The surface this nanobody covered on small ribosomal subunit protein bS6 had two main parts: a β-strand with backbone groups open to hydrogen bonding, and a helix running into a loop toward the C-terminus.

The target sequence was: MRSYQSVLILKPDLDEGNVDQAVEKITALIQKHSGEVLRLEKWGKKRLAYKVKKNKFGYYLNIYHTCGAGEIPALEKEYKLMDVLIKFLVIVLDEKELERAMSRGTESGEEGEESKASDGEGEKEAKKEPVPAAS

The nanobody started as: QVQLQESGGGLVQAGGSLRLSCAASGRTSSIHTMGWFRQAPGKEREFVAAINLSVGRTNYADSVKGRFTISRDNAKNTVYLQMNSLKPEDTAVYYCAALAYGGKRNGYDYWGQGTQVTVSS

Predicted starting complex, target first:
């Protein structure tokens, strides 16, 4: 069983209740494919580098999870059937990458989601930005 | 919301053992992971261990692998940290923390008050 990072982009016009419903469905799909959610982060609404399905903005979710061997193609097919998902990217992680993901949150810090909406790090550039805190 | 309460801290000699507990209350169905962080005087808080509440998958910091074991009792909404072969550098305030579905970026969503662990040489 391998670990993954799924960056999912939802339609930008969802309220928090609709986002929560999408999170519940995505969690269930991961579990359906023998996976488990290890960490799930709402990155919030961001401008896309180009329109996706007529949207200039998207709501980003970042999920660290496991998945059954060979189940990623099937999980991706399920994602394609979700109307609220306009784009997704699934990245395989090694053990060190997962440990770093699980160790974040040592802050005394602010979790000002809106203050981080533009990037994840310092100055944001013009490119497409599925890479919020891409180190 | 979810409240976390640690217990089990104290003073112990080097080489000894302690078992920390963290009880969760409130909307415990909203969390999927619990874990431990620690903060020594003058240092930044650091990750110690985490466990997934559904299937029990664990993750450990390299500095504690082989000495610490995280475990869970879902019926009691409690996680434990068994700390063996304690060293003076393990001296810290230990914090229980939890991740919620749809949680915030760069942070665990719930935190306990902390429990002091002091390892004398």
């Amino acid at each position: 069983m391998r670990s993954y990072q799924s960056v999912l982009i939802l339609k930008p016009d969802l309220d928090e209740g609709n986002v929560d419903q999408a999170v519940e469905k995505i969690t269930a799909l991961i579990q359906k494919h023998s996976g488990e959610v290890l960490r799930l982060e709402k990155w919030g609404k961001k401008r896309l580098a180009y329109k996706v399905k007529k949207n200039k903005f998207g709501y980003y979710l970042n999920i660290y999870h496991t998945c059954g061997a060979g189940e990623i193609p099937a999980l991706e097919k399920e994602y394609k059937l979700m109307d609220v998902l306009i784009k997704f990217l699934v990245i395989v992680l090694d053990e060190k990458e997962l440990e770093r993901a699980m160790s974040r949150g040592t802050e005394s810090g602010e979790e000002g989601e809106e203050s981080k909406a533009s990037d994840g790090e310092g100055e944001k550039e013009a490119k497409k930005e599925p890479v919020p805190a891409a180190s | 919301q979810v409240q976390l309460q640690e217990s089990g801290g104290g003073l112990v000699q080097a080489g000894g053992s302690l078992r920390l507990s963290c009880a969760a209350s409130g909307r415990t169905s909203s969390i999927h992971t619990m874990g431990w962080f620690r903060q020594a005087p003058g240092k930044e808080r650091e990750f110690v261990a985490a466990i997934n509440l559904s299937v029990g998958r664990t993750n450990y910091a390299d500095s504690v692998k082989g000495r610490f074991t995280i475990s869970r009792d879902n019926a009691k909404n409690t996680v434990y940290l068994q700390m063996n072969s304690l060293k003076p550098e393990d001296t810290a305030v230990y914090y229980c923390a939890a991740l919620a579905y749809g949680g915030k970026r760069n942070g665990y969503d719930y935190w306990g008050q902390g429990t002091q662990v002091t390892v004398s040489s």

All structures, and the effect of every sequence change, were inferred by computation rather than measured. Residues were numbered sequentially along each chain, not by an antibody scheme. At the outset, the binder's CDR loops gathered around the target strand from E36 to K42, while its framework residues F37, F47 and W111 lay against the target between M102 and T106.

We began with R57T in CDR2, and the predicted effect was positive. The arginine had hydrogen-bonded to target S3 and rested on target L38. Threonine gave up that bond but kept L38, and binder N59 gained a contact with target L98. A shorter side chain may have let this region settle against the helix. This variant became the baseline, the design on which the next step was built.

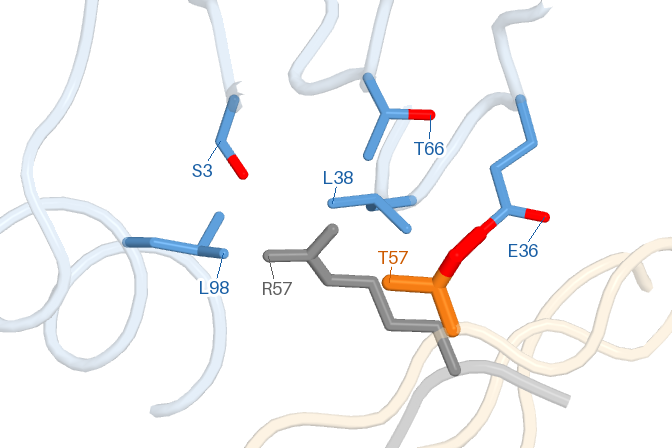
R57T, with the old side chain in gray, the new one in orange, and target S3, E36, L38, T66 and L98 in blue. Here and below, any dashes link polar atoms that lie close in one sampled model; the text follows the consensus of the predictions, so the two can differ.

H32Y, in CDR1, gave a predicted gain. Like histidine, tyrosine lay across target V37, L38 and R39, but it added a hydrogen bond to the backbone of target L40, plausibly through its longer reach. Binder G103 lost its own bond to L40, while binder W111 picked up target T106. The substitution was carried forward.

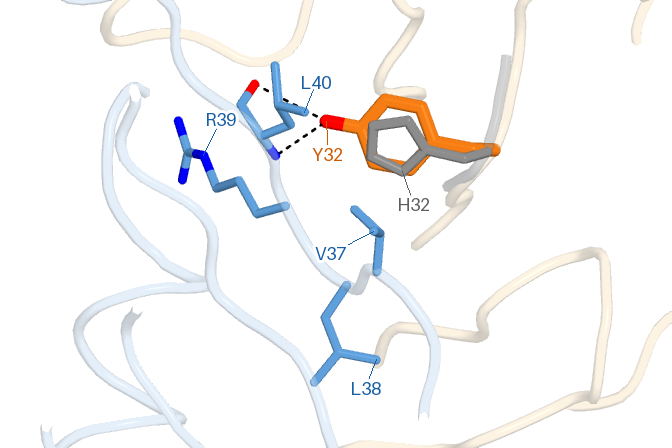
H32Y beside target V37, L38, R39 and L40.

At the same position, Y32V produced a large predicted loss. The variant could not be placed reliably on the target, so its contacts were unknown. Valine presumably offered too little to replace a broad ring and a hydroxyl. Tyrosine stayed.

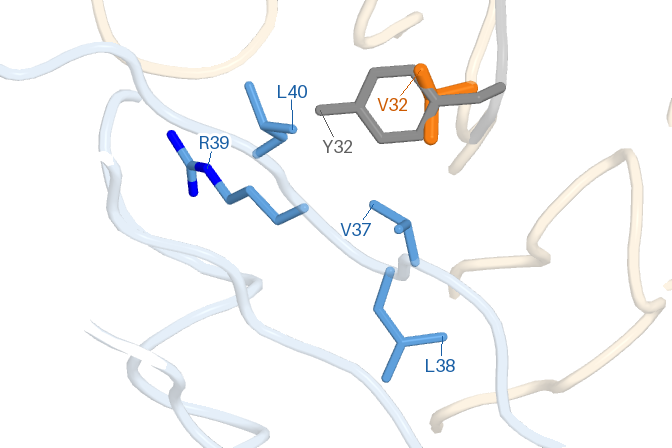
Y32V laid onto the earlier design's pose, with target V37 to L40.

Y32I was predicted to be very harmful too, and left the binding mode unresolved. Isoleucine is larger than valine, but likewise branched and unable to hydrogen-bond through its side chain, suggesting that hydrophobicity alone was insufficient here.

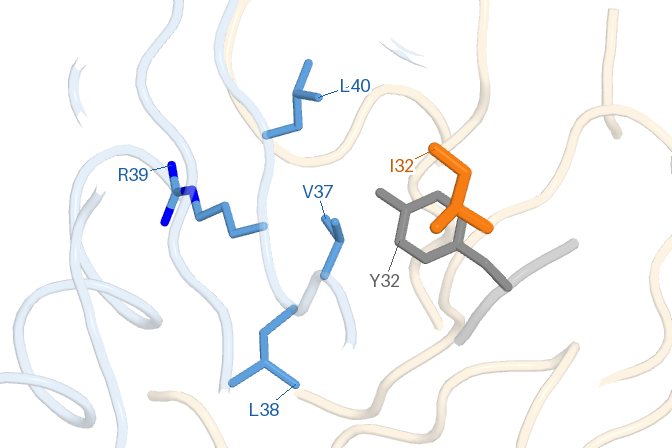
Y32I next to target V37 to L40.

The next step, N52R in CDR2, made a far poorer predicted binder. Asparagine had nestled against target E36 and L38 and hydrogen-bonded to the backbone of V37. With arginine, no dependable arrangement emerged. Although its charge might seem suited to E36, it was probably too long for this close approach, and the baseline stood.

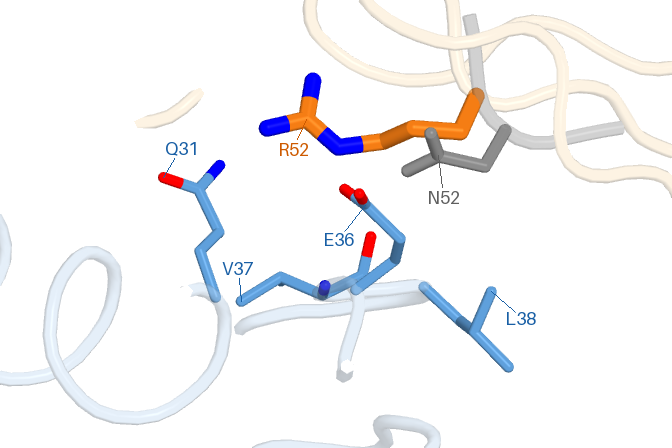
N52R with target Q31, E36, V37 and L38.

In CDR3, K104G was predicted to be helpful. The lysine had only grazed target G109, whereas glycine formed a main-chain hydrogen bond with the backbone of target K42. Binder Y108 also came to rest on target R39. Glycine allows backbone angles that other residues resist, which may have let the loop meet the strand. It joined the baseline.

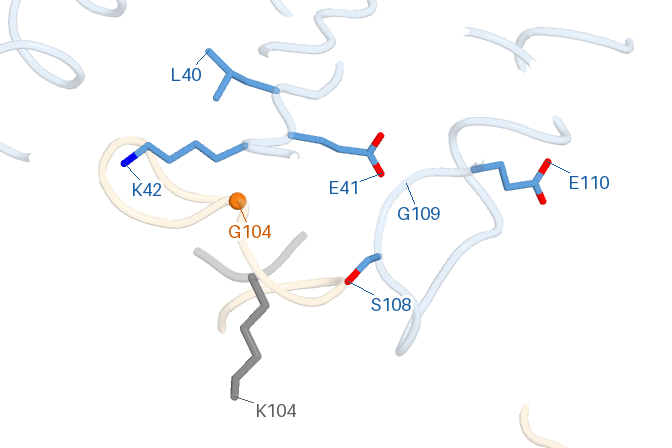
K104G with target L40 to K42 and S108 to E110.

Further along CDR3, Y108L had a strongly negative predicted effect. Tyrosine had touched target R39, R104 and G105 and formed hydrogen bonds with the backbones of target M102 and G105, linking both parts of the site. The leucine variant had no trustworthy placement; without the ring and hydroxyl, it probably could not span them. Tyrosine was retained.

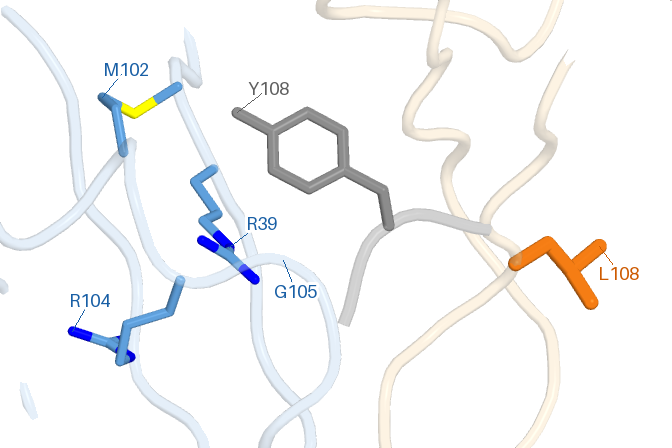
Y108L laid onto the earlier design's pose, with target R39, M102, R104 and G105.

Y32H restored the starting residue in CDR1 and brought a large predicted loss against the current baseline. The binder adopted a different pose, in which histidine touched target L38 and R39 but lacked the V37 contact and the L40 hydrogen bond. Apparently an aromatic ring alone was not enough, and the reversal was dropped.

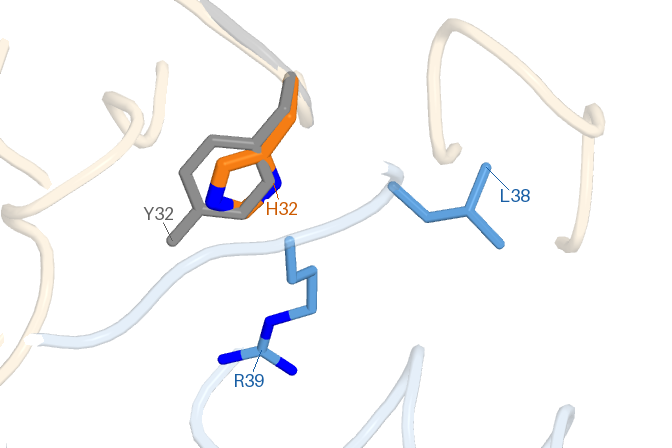
Y32H with target L38 and R39, the old binder laid onto the new pose.

With N106D in CDR3, the nanobody became a better predicted binder. Asparagine had merely brushed target T106, E107 and S108, and aspartate did much the same, also skimming target G105. These contacts did not explain the gain. Aspartate entered the baseline.

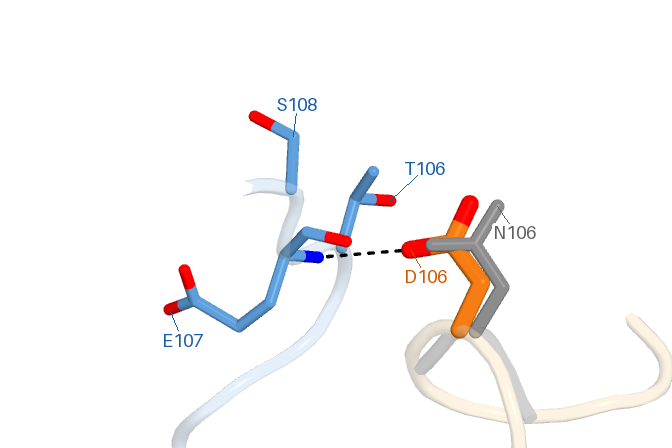
N106D near target T106, E107 and S108.

L99E, near the start of CDR3, was predicted to be very harmful. Leucine had leaned on target R39, and the glutamate variant could not be positioned with any certainty. A salt bridge might have seemed possible, but arginine also has a hydrocarbon stem, and burying a carboxylate against it could be costly. Leucine stayed.

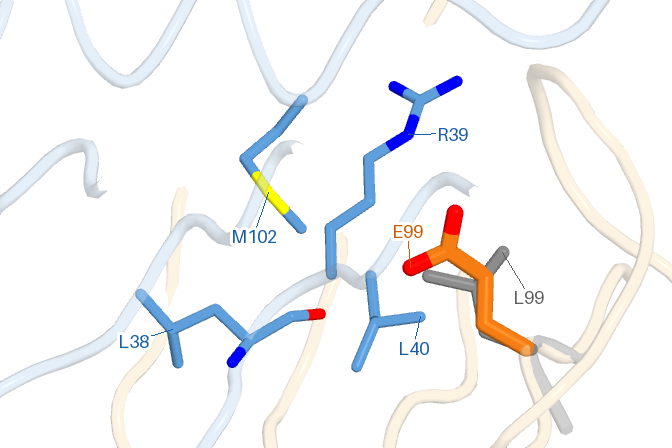
L99E with target L38, R39, L40 and M102.

Back in CDR2, N52K led to a large predicted loss and was set aside. No reliable complex replaced the one in which asparagine bonded to the backbone of target V37. As with arginine, a long, positive side chain seemed a poor fit despite the nearby target E36.

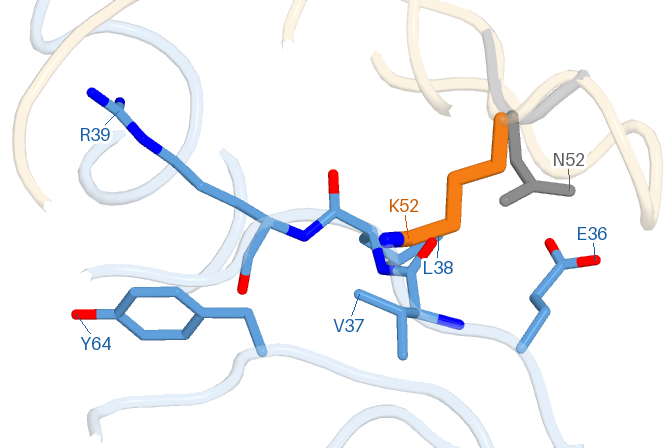
N52K laid onto the earlier design's pose, with target E36 to R39 and Y64.

For N52V, the predicted effect was also strongly negative. Valine still touched target E36 and L38, but the bond to V37 vanished. Binder G104 lost its bond to target K42, binder N59 left target M102, and binder F37 slid from target G105 to T106. Together, the substitutions here suggested a need for both compactness and hydrogen bonding, and asparagine remained.

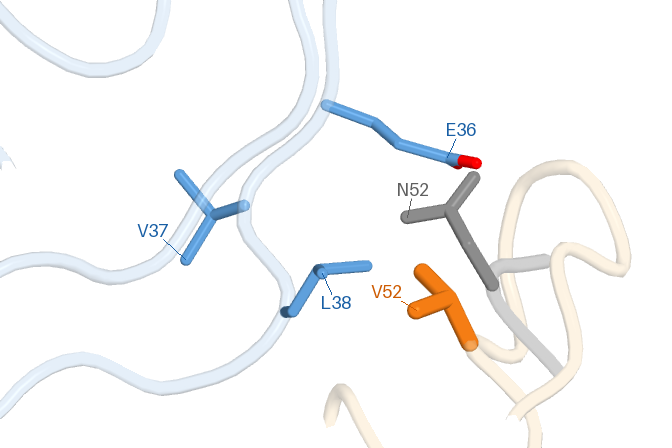
N52V against target E36, V37 and L38.

G103F, in CDR3, made a poorer predicted binder and was not kept. Both residues made only glancing contact with target K42, so the ring found nothing substantial to lie on. Meanwhile, binder Y101 lost target T27, binder N59 lost target M102, and binder F37 traded target G105 for T106. Added bulk or reduced flexibility may have shifted the loop.

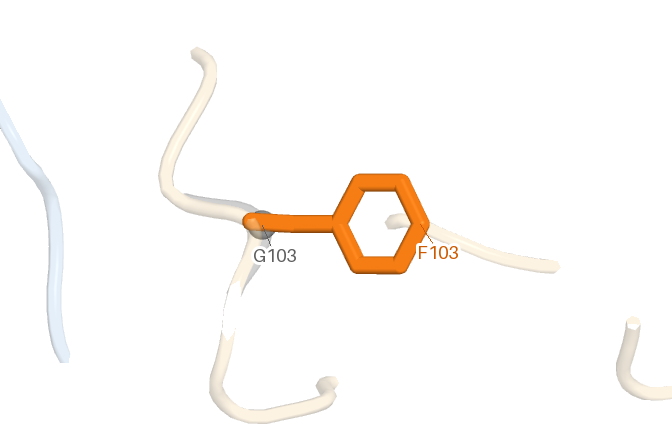
G103F, the old binder laid onto the new pose, with no target residue near enough to draw.

L99I produced a large predicted loss. Where the CDR3 leucine had rested on target R39, its isomer yielded no credible binding geometry. Isoleucine is similarly hydrophobic but branches closer to the backbone, so shape probably mattered as well as polarity. The baseline was unchanged.

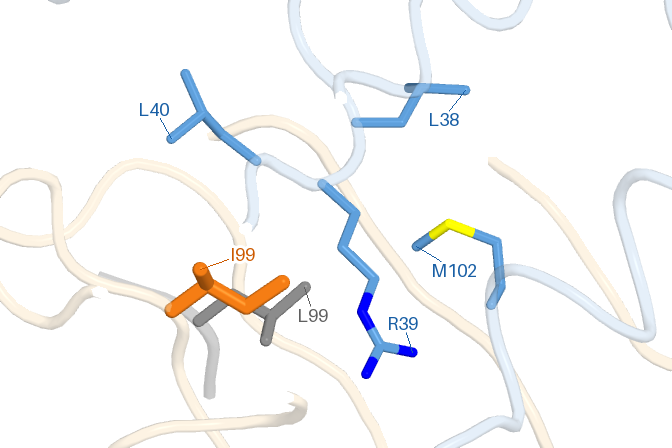
L99I with target L38, R39, L40 and M102.

R105D, a charge reversal in CDR3, was predicted to be very harmful. Arginine had hydrogen-bonded to target Y59, while aspartate only skimmed target K42. Binder Y108 lost target R104, binder N59 lost target M102, and binder F37 moved from target G105 to T106. Lost reach, altered charge or both could have been responsible. Arginine was kept.

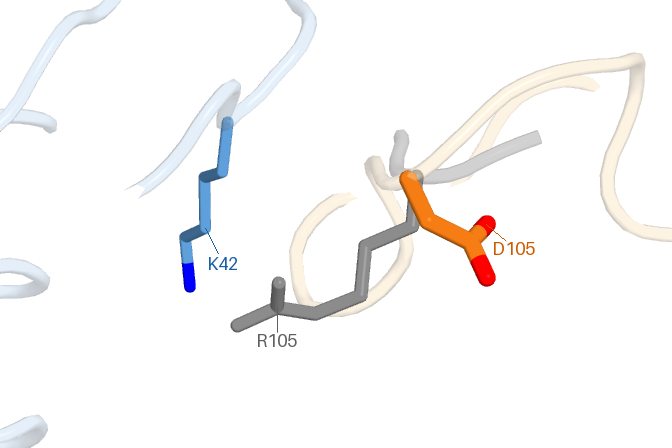
R105D with target K42, the old binder laid onto the new pose.

The best design of the series thus carried R57T, H32Y, K104G and N106D, and was a far better predicted binder than the start.

Its sequence was: QVQLQESGGGLVQAGGSLRLSCAASGRTSSIYTMGWFRQAPGKEREFVAAINLSVGTTNYADSVKGRFTISRDNAKNTVYLQMNSLKPEDTAVYYCAALAYGGGRDGYDYWGQGTQVTVSS

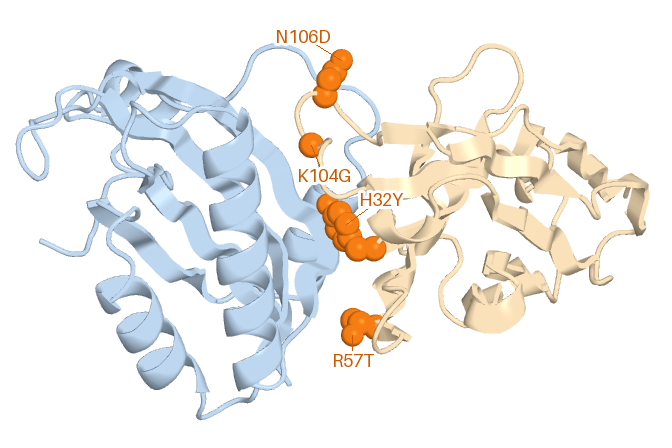
The whole final complex, with the target in pale blue, the binder in pale orange, and side chains that differ from the start as orange spheres.

So what did this target want? The predictions favored a binder that hydrogen-bonded to the strand's backbone: binder Y32 to target L40, T33 to L38, N52 to V37, and G104 to K42. That meant a long, hydroxyl-bearing ring at binder position 32, a compact amide at 52 and glycine at 104. They also favored leucine at 99 against target R39, tyrosine at 108 bridging to the helix and loop, and arginine at 105 reaching target Y59. Threonine at 57 and aspartate at 106 were preferred too, the latter for no evident reason. The binder's framework aromatics F37, F47 and W111 covered the helix and loop, though they were never varied.

The predictions disfavored aliphatic replacements for the tyrosines at 32 and 108, histidine at 32, long cations or valine at 52, glutamate or isoleucine at 99, a bulky ring at 103, and aspartate at 105. At both 52 and 99, an opposite charge nearby on the target was a poor guide, and the modelled interface seemed to depend more on shape and hydrogen bonding.